# Substitutions in an antibody Fv against a peptidyl-prolyl isomerase

The target was a peptidyl-prolyl cis-trans isomerase from a Planctomycetaceae bacterium. Its site combined a hydrophobic pocket, acidic surroundings and an exposed hairpin.

Target sequence: MTESTTKTIDFGDCVQIHYTSKSLEGSIIETSARRDPFEFIVGADDVVPGLSKGLIGLSQGDKHSLAIPADQAFGKHNPDLIQSVSRLFVRQNVQAGDQLIAEVEGAPLDVWVQKVFEDEVQLDANHPLAGETLLIDIEIVHVESAEAAQTG

Starting Fv: VH: QVQLVQSGAEVKKPGSSVKVSCKASGGTLSNTVVSWVRQAPGQGLEWMGWIDPSSGNTNYAQKFQGRVIITADESSNTAYMELNSLKSEDTAVYYCAKREKRQFNPLVKKKPEFKVIWGQGTMVTVSS VL: DIVLTQTPLSLPVSLGDQASISCRSSQSIVDISGTILLHWYLQKPGQSPKLLIYKVSNRASGVPDRFSGSGSGTDFTLKISRVEAEDLGVYFCSQTNPLMQTTFGAGTKLELK

In silico complex, binder last:
């Protein structure tokens, strides 16, 4: 007799989820709803640690909501990431609130214009959610154990 | 594996325009920045501009401002570079190249790998 | 305007030689976080450029450790400790400003004597 047991998520498992991330006010920031499920290894360093921790013990088909505090998400707002660049690097009609692309720590990143001066433009390179708690609704689509992935 | 596949070689007359396409396969142009770089025969590389396909934001080199139009169509996974008012000195190989942009995905903490993926190049010859 | 000056423009070598290529920037440019975005590419005949070194000294994936980059401020160097036949081609440095505008050096052709 083969017993049927529900696999529960543990560190090292490969999971697929659908998610909707929201601000504390309930505004949707991002969703996987019209894309393939997001796939990752639980505990890997390429996902926010609050996600991995919050999935431990859940099973395929479970729906779950997480509140991920800032220190487990995008961190505190860093005033050192508010920097000025020469006006010469930006288009003539730039305005406060405009979104630009800039290099930050060697990666292309969305940044927002805070102020425009005659000779320079002040940019905020913080993640828009720096300092914020994230609310995430999750559906577990698939769970593949670390053992099954290794033998595969 | 992600590849950028560009449209074929073109021969153009001075004063005309060319539009080169750059299609991603095995991956997406979403969350990337696509640059256009050209290389005249026997010469070095010259950056022309970039586009963020998801927002439509562009940045053009001063030399090409007013002559270059860079666009993208996320639904076809294709970026385009149009160069107007062609001159003989515009004869070059035109490359697209992409870099991963850090996403605003609250689930992803890791910065993108520093990687530049180049298209195969498109020869544009401008001659009378 | 940033200008990258590479020297030499041509570097004849024998296989097994050490090679050194210089790139001098007209300005000290860093990104918003203070990172120097100076990179090195190799272009072989008929091919697209291939990234070798990024952010001054980091080897790209698959690049042998005989390649090393160094420098600071405005002066940067690419070294090849033992030149192999597959290393022949044209080397370009590039520098990106905070808004991803890019400048390339004129190139250094590494070729057999």
């Amino acid at each position: 007799m083969t017993e049927s047991t529900t696999k529960t998520i543990d560190f090292g498992d490969c999971v697929q989820i659908h998610y909707t991330s929201k601000s504390l006010e309930g505004s949707i920031i991002e969703t996987s709803a019209r894309r393939d499920p997001f796939e990752f290894i639980v505990g890997a360093d390429d996902v926010v640690p609050g996600l991995s921790k919050g999935l431990i013990g859940l099973s395929q088909g479970d729906k779950h909501s997480l509140a991920i505090p800032a220190d487990q998400a995008f961190g505190k707002h860093n005033p050192d990431l508010i920097q000025s660049v020469s006006r010469l690097f930006v288009r003539q009609n730039v305005q406060a609130g405009d979104q630009l692309i800039a290099e930050v720590e060697g990666a292309p990143l969305d940044v927002w214009v805070q102020k425009v001066f005659e000779d320079e433009v002040q940019l905020d390179a913080n993640h828009p959610l720096a300092g914020e708690t994230l609310l995430i609704d999750i559906e577990i689509v698939h769970v593949e154990s670390a053992e099954a992935a290794q033998t595969g | 594996q992600v590849q950028l596949v560009q449209s074929g070689a073109e021969v153009k007359k001075p004063g005309s325009s060319v539009k080169v396409s750059c299609k991603a396969s095995g991956g997406t142009l979403s969350n990337t920045v696509v640059s256009w770089v050209r290389q005249a025969p026997g010469q070095g590389l010259e950056w022309m501009g970039w586009i963020d396909p998801s927002s439509g934001n562009t940045n053009y080199a001063q030399k090409f401002q007013g002559r270059v139009i860079i666009t993208a169509d996320e639904s076809s996974n294709t970026a385009y570079m149009e160069l107007n008012s062609l001159k003989s000195e515009d004869t070059a190989v035109y490359y697209c190249a992409k870099r991963e942009k850090r996403q605003f995905n609250p689930l992803v903490k890791k910065k993108p790998e520093f990687k530049v993926i180049w298209g195969q190049g498109t020869m544009v010859t401008v001659s009378s | 305007d940033i200008v990258l000056t590479q020297t030499p423009l041509s570097l004849p070598v024998s296989l097994g030689d050490q090679a050194s290529i210089s790139c001098r920037s007209s300005q000290s440019i860093v990104d918003i976080s203070g990172t120097i975005l100076l990179h090195w590419y190799l272009q072989k005949p008929g091919q697209s450029p291939k990234l070798l070194i990024y952010k001054v000294s980091n080897r790209a994936s698959g690049v042998p450790d005989r390649f090393s980059g160094s420098g600071s401020g405005t002066d940067f160097t690419l070294k090849i400790s033992r030149v192999e036949a597959e290393d022949l081609g044209v080397y370009f440095c590039s520098q990106t400003n905070p808004l991803m505008q890019t400048t390339f050096g004129a190139g250094t052709k590494l070729e057999l004597k």

Numbering ran sequentially along each chain; binder residues carry VH or VL, and unprefixed residues belong to the target. Initially, CDR-H3 reached the pocket around Y19, F38 and L51, while both antibody chains met the hairpin spanning Q99 to D110. All structures and binding outcomes were predictions, with no measured affinities behind them. Each candidate was built on the baseline, the best design so far, and compared with it.

## Candidate 1: VH D52→E, P106→Q, P112→M

VH D52→E, P106→Q and P112→M left predicted binding essentially unchanged. VH E52 remained near D110, preserving a pairing of like charges. The glutamine lost proline's packing against S21 and L134, and the methionine only grazed A107. These losses appeared tolerable, but the starting Fv stayed the baseline.

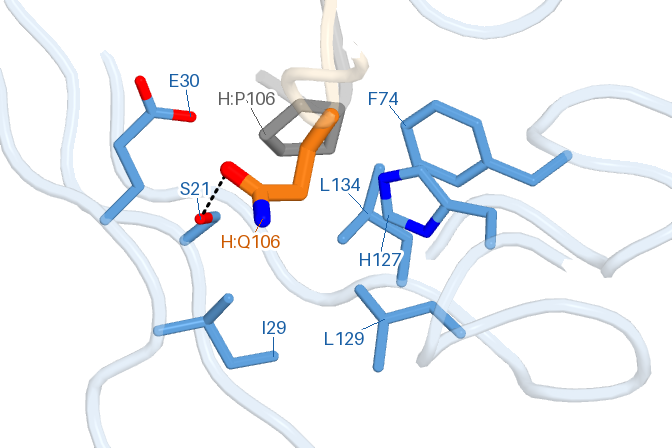
VH P106→Q near S21, E30 and F74, with the old side chain gray, the new one orange and target residues blue. In every panel, a dashed line is a polar contact in that particular model; the text follows the consensus of the predictions, so the two can differ.

## Candidate 2: VH N105→Y; VL D31→W, P98→I

With VH N105→Y and VL D31→W and P98→I, predicted binding was about the same, so the baseline stood. VH Y105 lacked the hydrogen bond to Y19, and VL W31 lost those to the E105 and G106 backbone. VL I98 kept its backbone bond with E103. New packing, including VH F114 against G106, may have compensated.

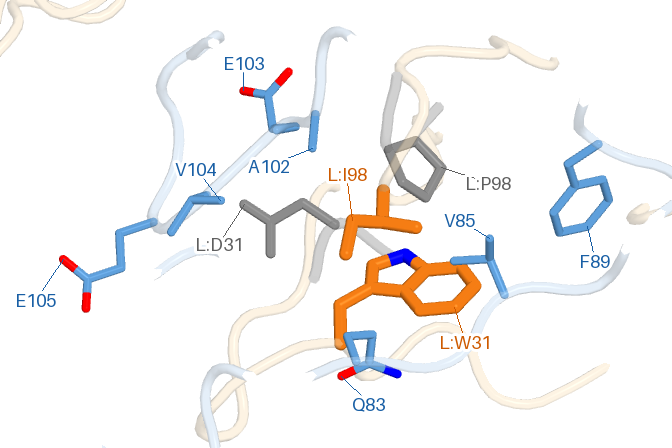
VL P98→I and D31→W beside Q83, V85 and E103.

## Candidate 3: VH R102→Y; VL I32→F

VH R102→Y with VL I32→F improved predicted binding and became the baseline. The tyrosine retained the backbone bond with P108, added one to the V104 backbone and lay against V104, A107 and P108. The phenylalanine extended isoleucine's reach to V85, A102 and A125. Both rings plausibly covered the hairpin's nonpolar surface better, though neither was tested alone.

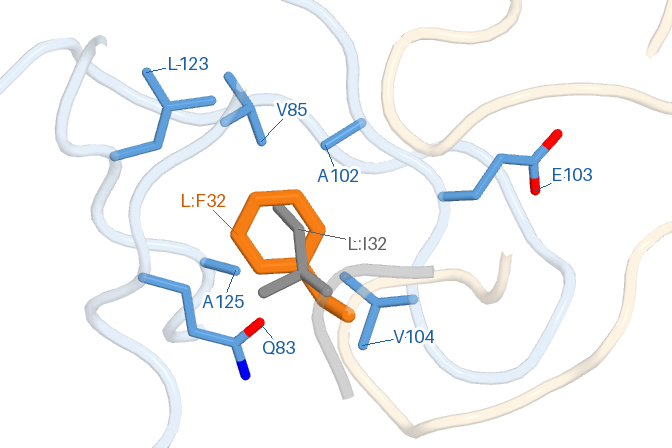
VL I32→F among Q83, V85, A102 and V104.

## Candidate 4: VH R99→P, P106→L

The calculation strongly disfavored VH R99→P with P106→L, and both were dropped. Previously, VH R99 had formed a salt bridge with E103 and VH P106 had touched S21. The new complex could not be modelled reliably, leaving no contacts to explain the result.

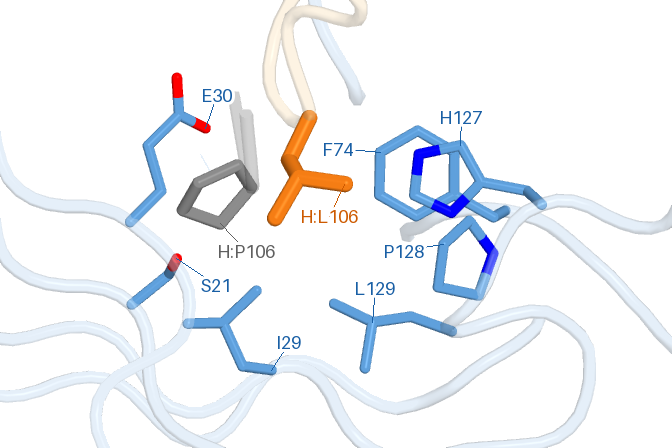
VH P106→L with S21, E30 and F74.

## Candidate 5: VH F104→R, V108→Y, K109→Q

VH F104→R, V108→Y and K109→Q gave a better predicted binder and were carried forward. The arginine lay along L109, H127 and P128 and hydrogen-bonded to the D110 backbone. The tyrosine added D46 and V47 to valine's F38 contact, while the glutamine preserved the backbone bond with D46. Broader coverage of the pocket rim may explain their joint gain.

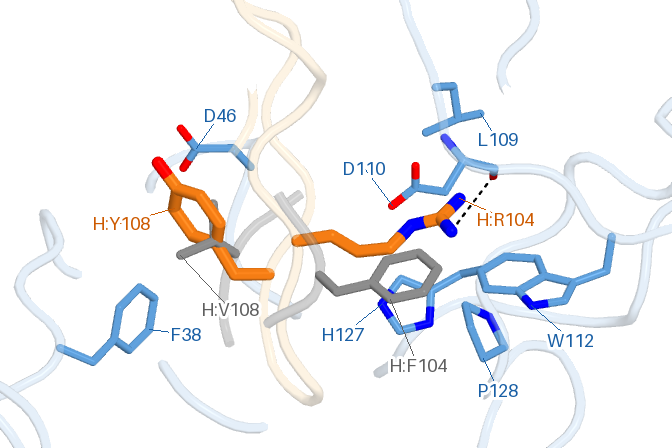
VH F104→R and V108→Y with F38, D46, D110 and H127.

## Candidate 6: VH P112→F; VL D31→G

Predicted binding was reduced by VH P112→F with VL D31→G, and the baseline stayed. The phenylalanine spread from A107 onto G106 and P108, but the glycine lost aspartate's hydrogen bonds to the hairpin turn. VH Y102 also lost its bond to V104. Candidate 2 had tolerated replacing that aspartate, so its removal was an incomplete explanation.

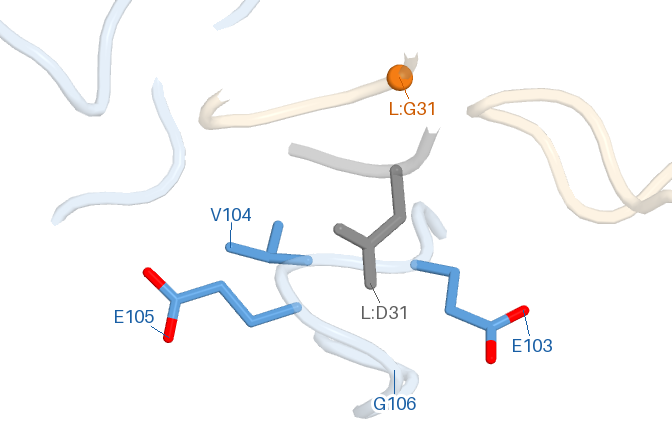
VL D31→G beside E103, V104, E105 and G106.

## Candidate 7: VH Y102→R; VL F32→V

VH Y102→R with VL F32→V made a much poorer predicted binder and was discarded. The arginine gained a salt bridge with E105 but gave up the V104 hydrogen bond and packing against A107 and P108. Valine fell short of V85, A102 and L123. The added charge pair apparently could not replace both rings.

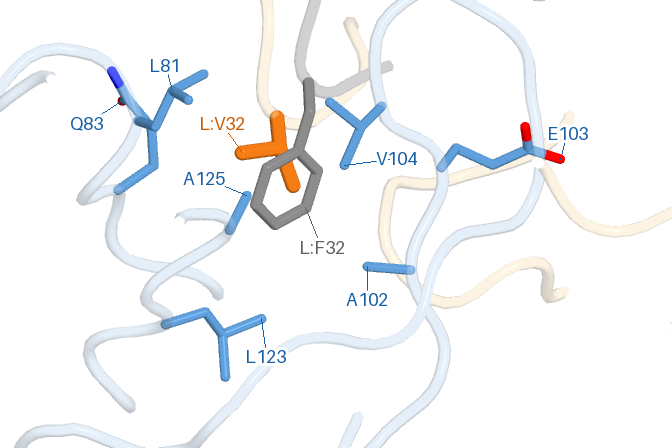
VL F32→V among Q83, A102, V104 and L123.

## Candidate 8: VH F114→L; VL D31→S

VH F114→L and VL D31→S sharply reduced predicted binding, and neither was kept. Either residue at VH 114 merely brushed G106. The serine lost the bonds to E105 and G106, and VH N57 lost its bond to Q99. Given candidate 2, these contacts did not fully explain so large a decline.

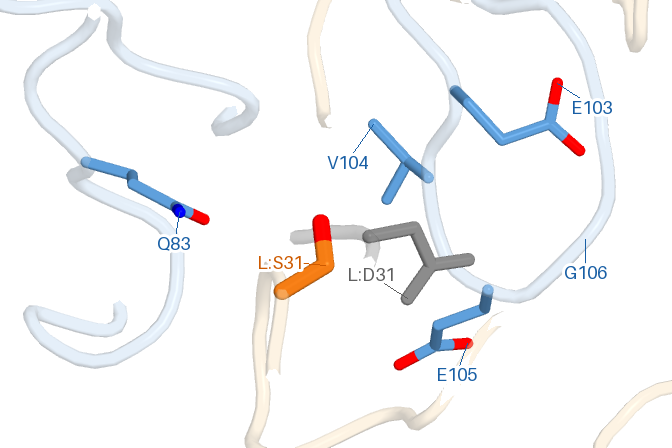
VL D31→S near Q83, E103, E105 and G106.

## Candidate 9: VH Y102→R, Y108→V

The reversions VH Y102→R and Y108→V were disfavored by the calculation, so both tyrosines stayed. Arginine again traded hairpin packing for the E105 salt bridge, while valine retained only F38. The decline was milder than in candidate 7, suggesting that, alongside this arginine, valine cost more at VL 32 than at VH 108.

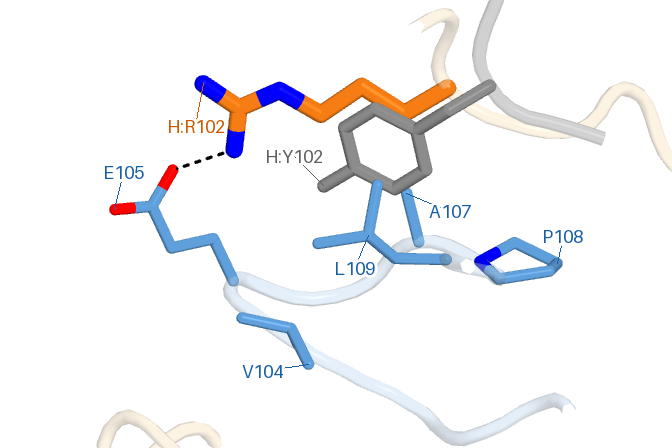
VH Y102→R beside V104, E105, A107 and P108.

## Candidate 10: VH R104→S, L107→A

A poorer predicted binder came from VH R104→S with L107→A, leaving the baseline intact. Serine made no lasting contact where arginine had met D110, H127 and P128. Alanine kept the V48 backbone bond but no longer reached Y19, L51 or I136, probably leaving the pocket underfilled.

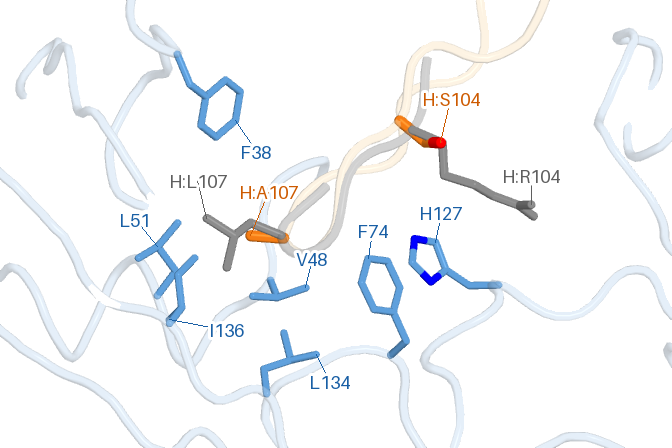
VH L107→A and R104→S with V48, L51, H127 and I136.

## Candidate 11: VH Q109→L; VL F32→H

VH Q109→L with VL F32→H reduced predicted binding and was set aside. The leucine lost the backbone bond with D46. The histidine engaged only Q83, giving up the E103 backbone bond and the surrounding nonpolar contacts. A smaller, polar ring may have suited that patch poorly, although either substitution could have been responsible.

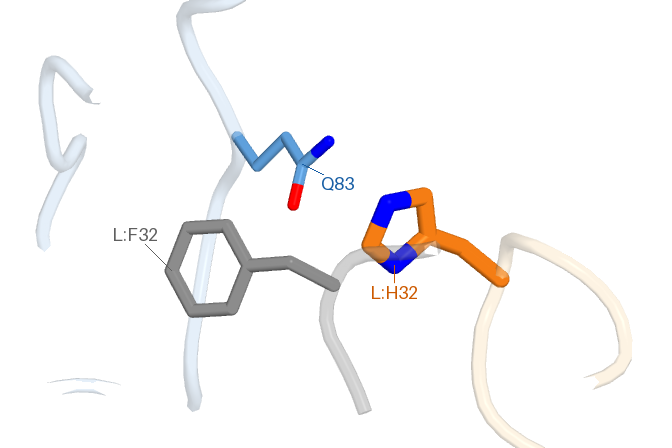
VL F32→H near Q83, with the old binder overlaid on the new pose.

## Candidate 12: VH L107→F, K110→H

The calculation favored VH L107→F with K110→H, which became the baseline. Phenylalanine preserved leucine's contacts and added I17, F38 and F40, consistent with fuller occupation of an aromatic-lined pocket. Histidine stayed against D46 and gained a hydrogen bond to it. Their contributions were not separated.

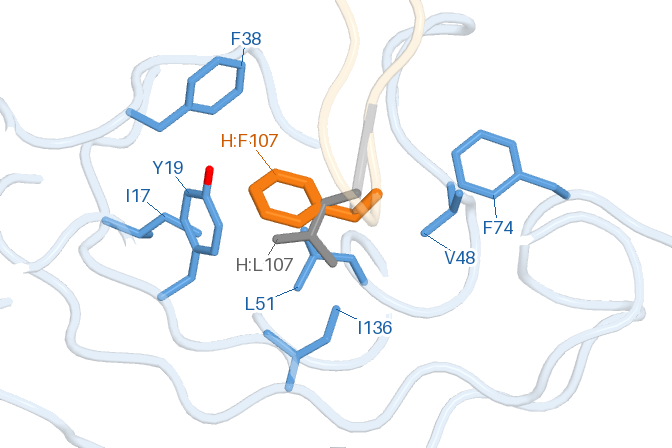
VH L107→F among I17, Y19, F38, L51 and I136.

## Candidate 13: VH P106→K, F114→Y

After VH P106→K and F114→Y, predicted binding was reduced, and neither advanced. Lysine exchanged proline's Y19 contact for I29 and touched E30 without a salt bridge; tyrosine, like phenylalanine, only skimmed G106. VH F107 and VH Y108 both lost F40, suggesting a less snugly seated loop.

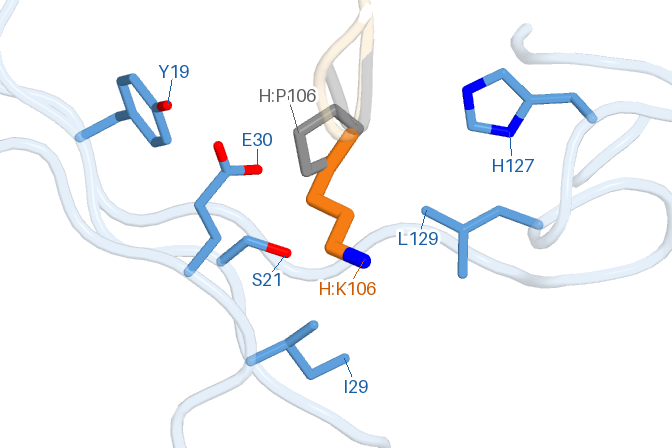
VH P106→K near Y19, S21, I29 and E30.

## Candidate 14: VH R99→W, N105→R

Predicted binding was improved by VH R99→W with N105→R, and both entered the baseline. Tryptophan surrendered the E103 salt bridge and G106 hydrogen bond, scarcely reaching P108. VH R105 kept the backbone bond to H127 and added a salt bridge with E30, a hydrogen bond to Y19 and contact with F38. These gains plausibly outweighed the losses and the nearby positive charge of R35.

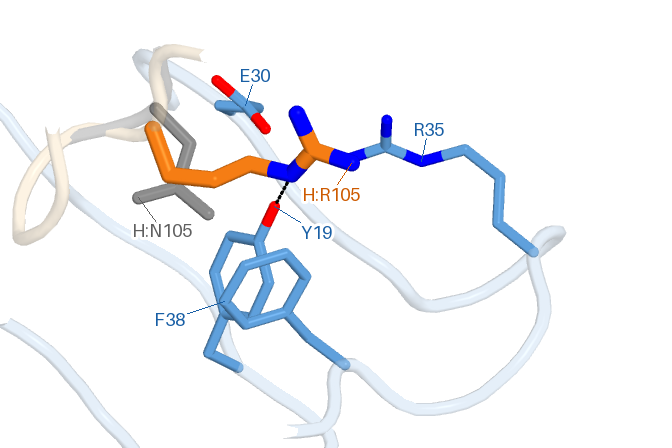
VH N105→R with Y19, E30, R35 and F38.

## Candidate 15: VH R105→L, F107→S

VH R105→L with F107→S greatly reduced predicted binding and was rejected. Leucine still touched Y19 and E30 but could not reproduce arginine's polar bonds. Serine bonded to the D46 backbone in place of V48 and lost the ring's pocket contacts. Lost charge pairing and hydrophobic burial probably both contributed.

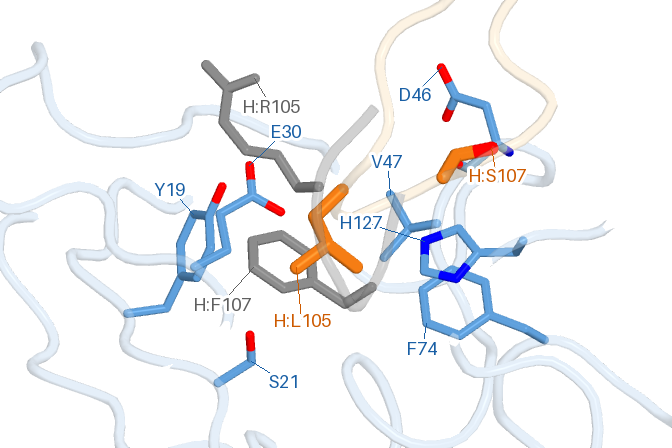
VH R105→L and F107→S near Y19, E30, D46 and F74.

## Candidate 16: VH Y108→I; VL Q101→N

VH Y108→I with VL Q101→N was strongly disfavored by the calculation, so the baseline held. Isoleucine lost F38 and the hydrogen bond to D46, while neighboring VH F107 lost I17 and F40. Either amide at VL 101 only grazed F89, making the VH substitution the likelier, though unproven, cause.

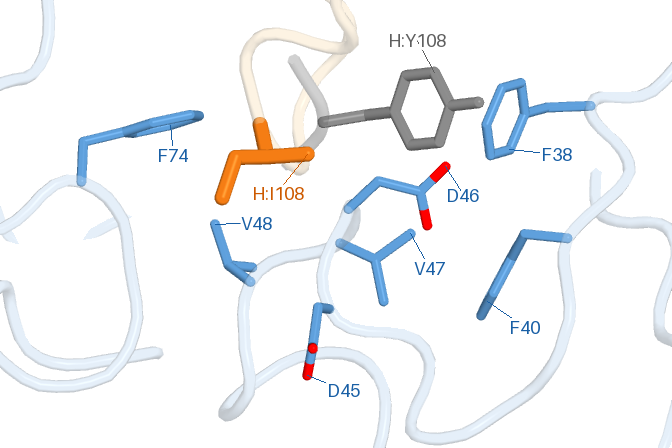
VH Y108→I beside F38, F40, D46 and V47.

## Candidate 17: VH F107→V, Y108→I

VH F107→V and Y108→I produced a far poorer predicted binder and were not adopted. Valine reached only V48 and L51 and lost the V48 backbone bond; isoleucine touched only D46. These smaller, β-branched side chains apparently could not span the pocket and its rim.

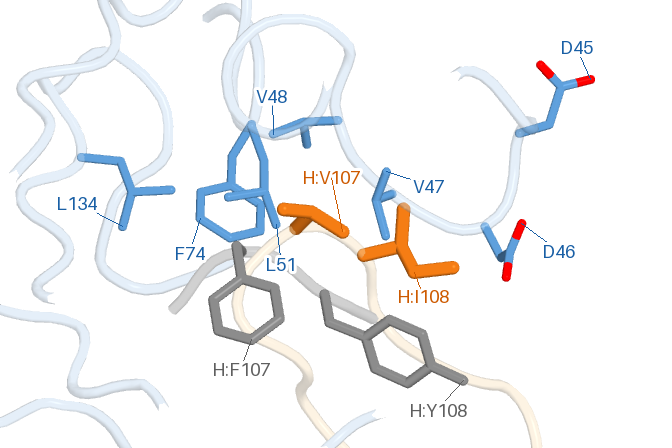
VH F107→V and Y108→I with D46, V47, V48 and L51.

## The final Fv and the target's preferences

Candidate 14 was the best design, a far better predicted binder than the start. It carried VH R99→W, R102→Y, F104→R, N105→R, L107→F, V108→Y, K109→Q and K110→H, plus VL I32→F.

Final Fv: VH: QVQLVQSGAEVKKPGSSVKVSCKASGGTLSNTVVSWVRQAPGQGLEWMGWIDPSSGNTNYAQKFQGRVIITADESSNTAYMELNSLKSEDTAVYYCAKWEKYQRRPFYQHKPEFKVIWGQGTMVTVSS VL: DIVLTQTPLSLPVSLGDQASISCRSSQSIVDFSGTILLHWYLQKPGQSPKLLIYKVSNRASGVPDRFSGSGSGTDFTLKISRVEAEDLGVYFCSQTNPLMQTTFGAGTKLELK

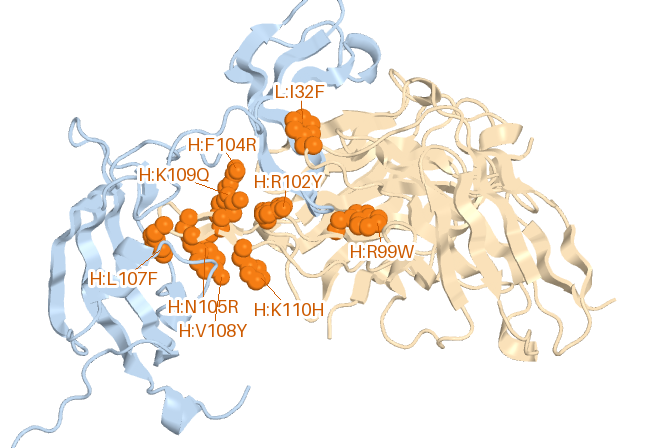
The final complex, with the target pale blue, the binder pale orange and side chains differing from the start as orange spheres.

The predictions favored aromatic side chains across the site: phenylalanine at VH 107 in the pocket, tyrosine at VH 108 on its rim, and tyrosine at VH 102 with phenylalanine at VL 32 against the hairpin. Around them, they favored polar partners: arginine at VH 104 for the target backbone, arginine at VH 105 for E30, and glutamine at VH 109 and histidine at VH 110 beside D46. Aspartate at VL 31 and proline at VH 106 were reasonable to retain, although each was once replaced without net cost. The salt bridge from VH 99 appeared dispensable.

The calculation disfavored candidates that put smaller side chains at the aromatic positions, returned arginine to VH 102 or removed the arginines beside the pocket. Because substitutions always came in groups, each positional preference remained an inference.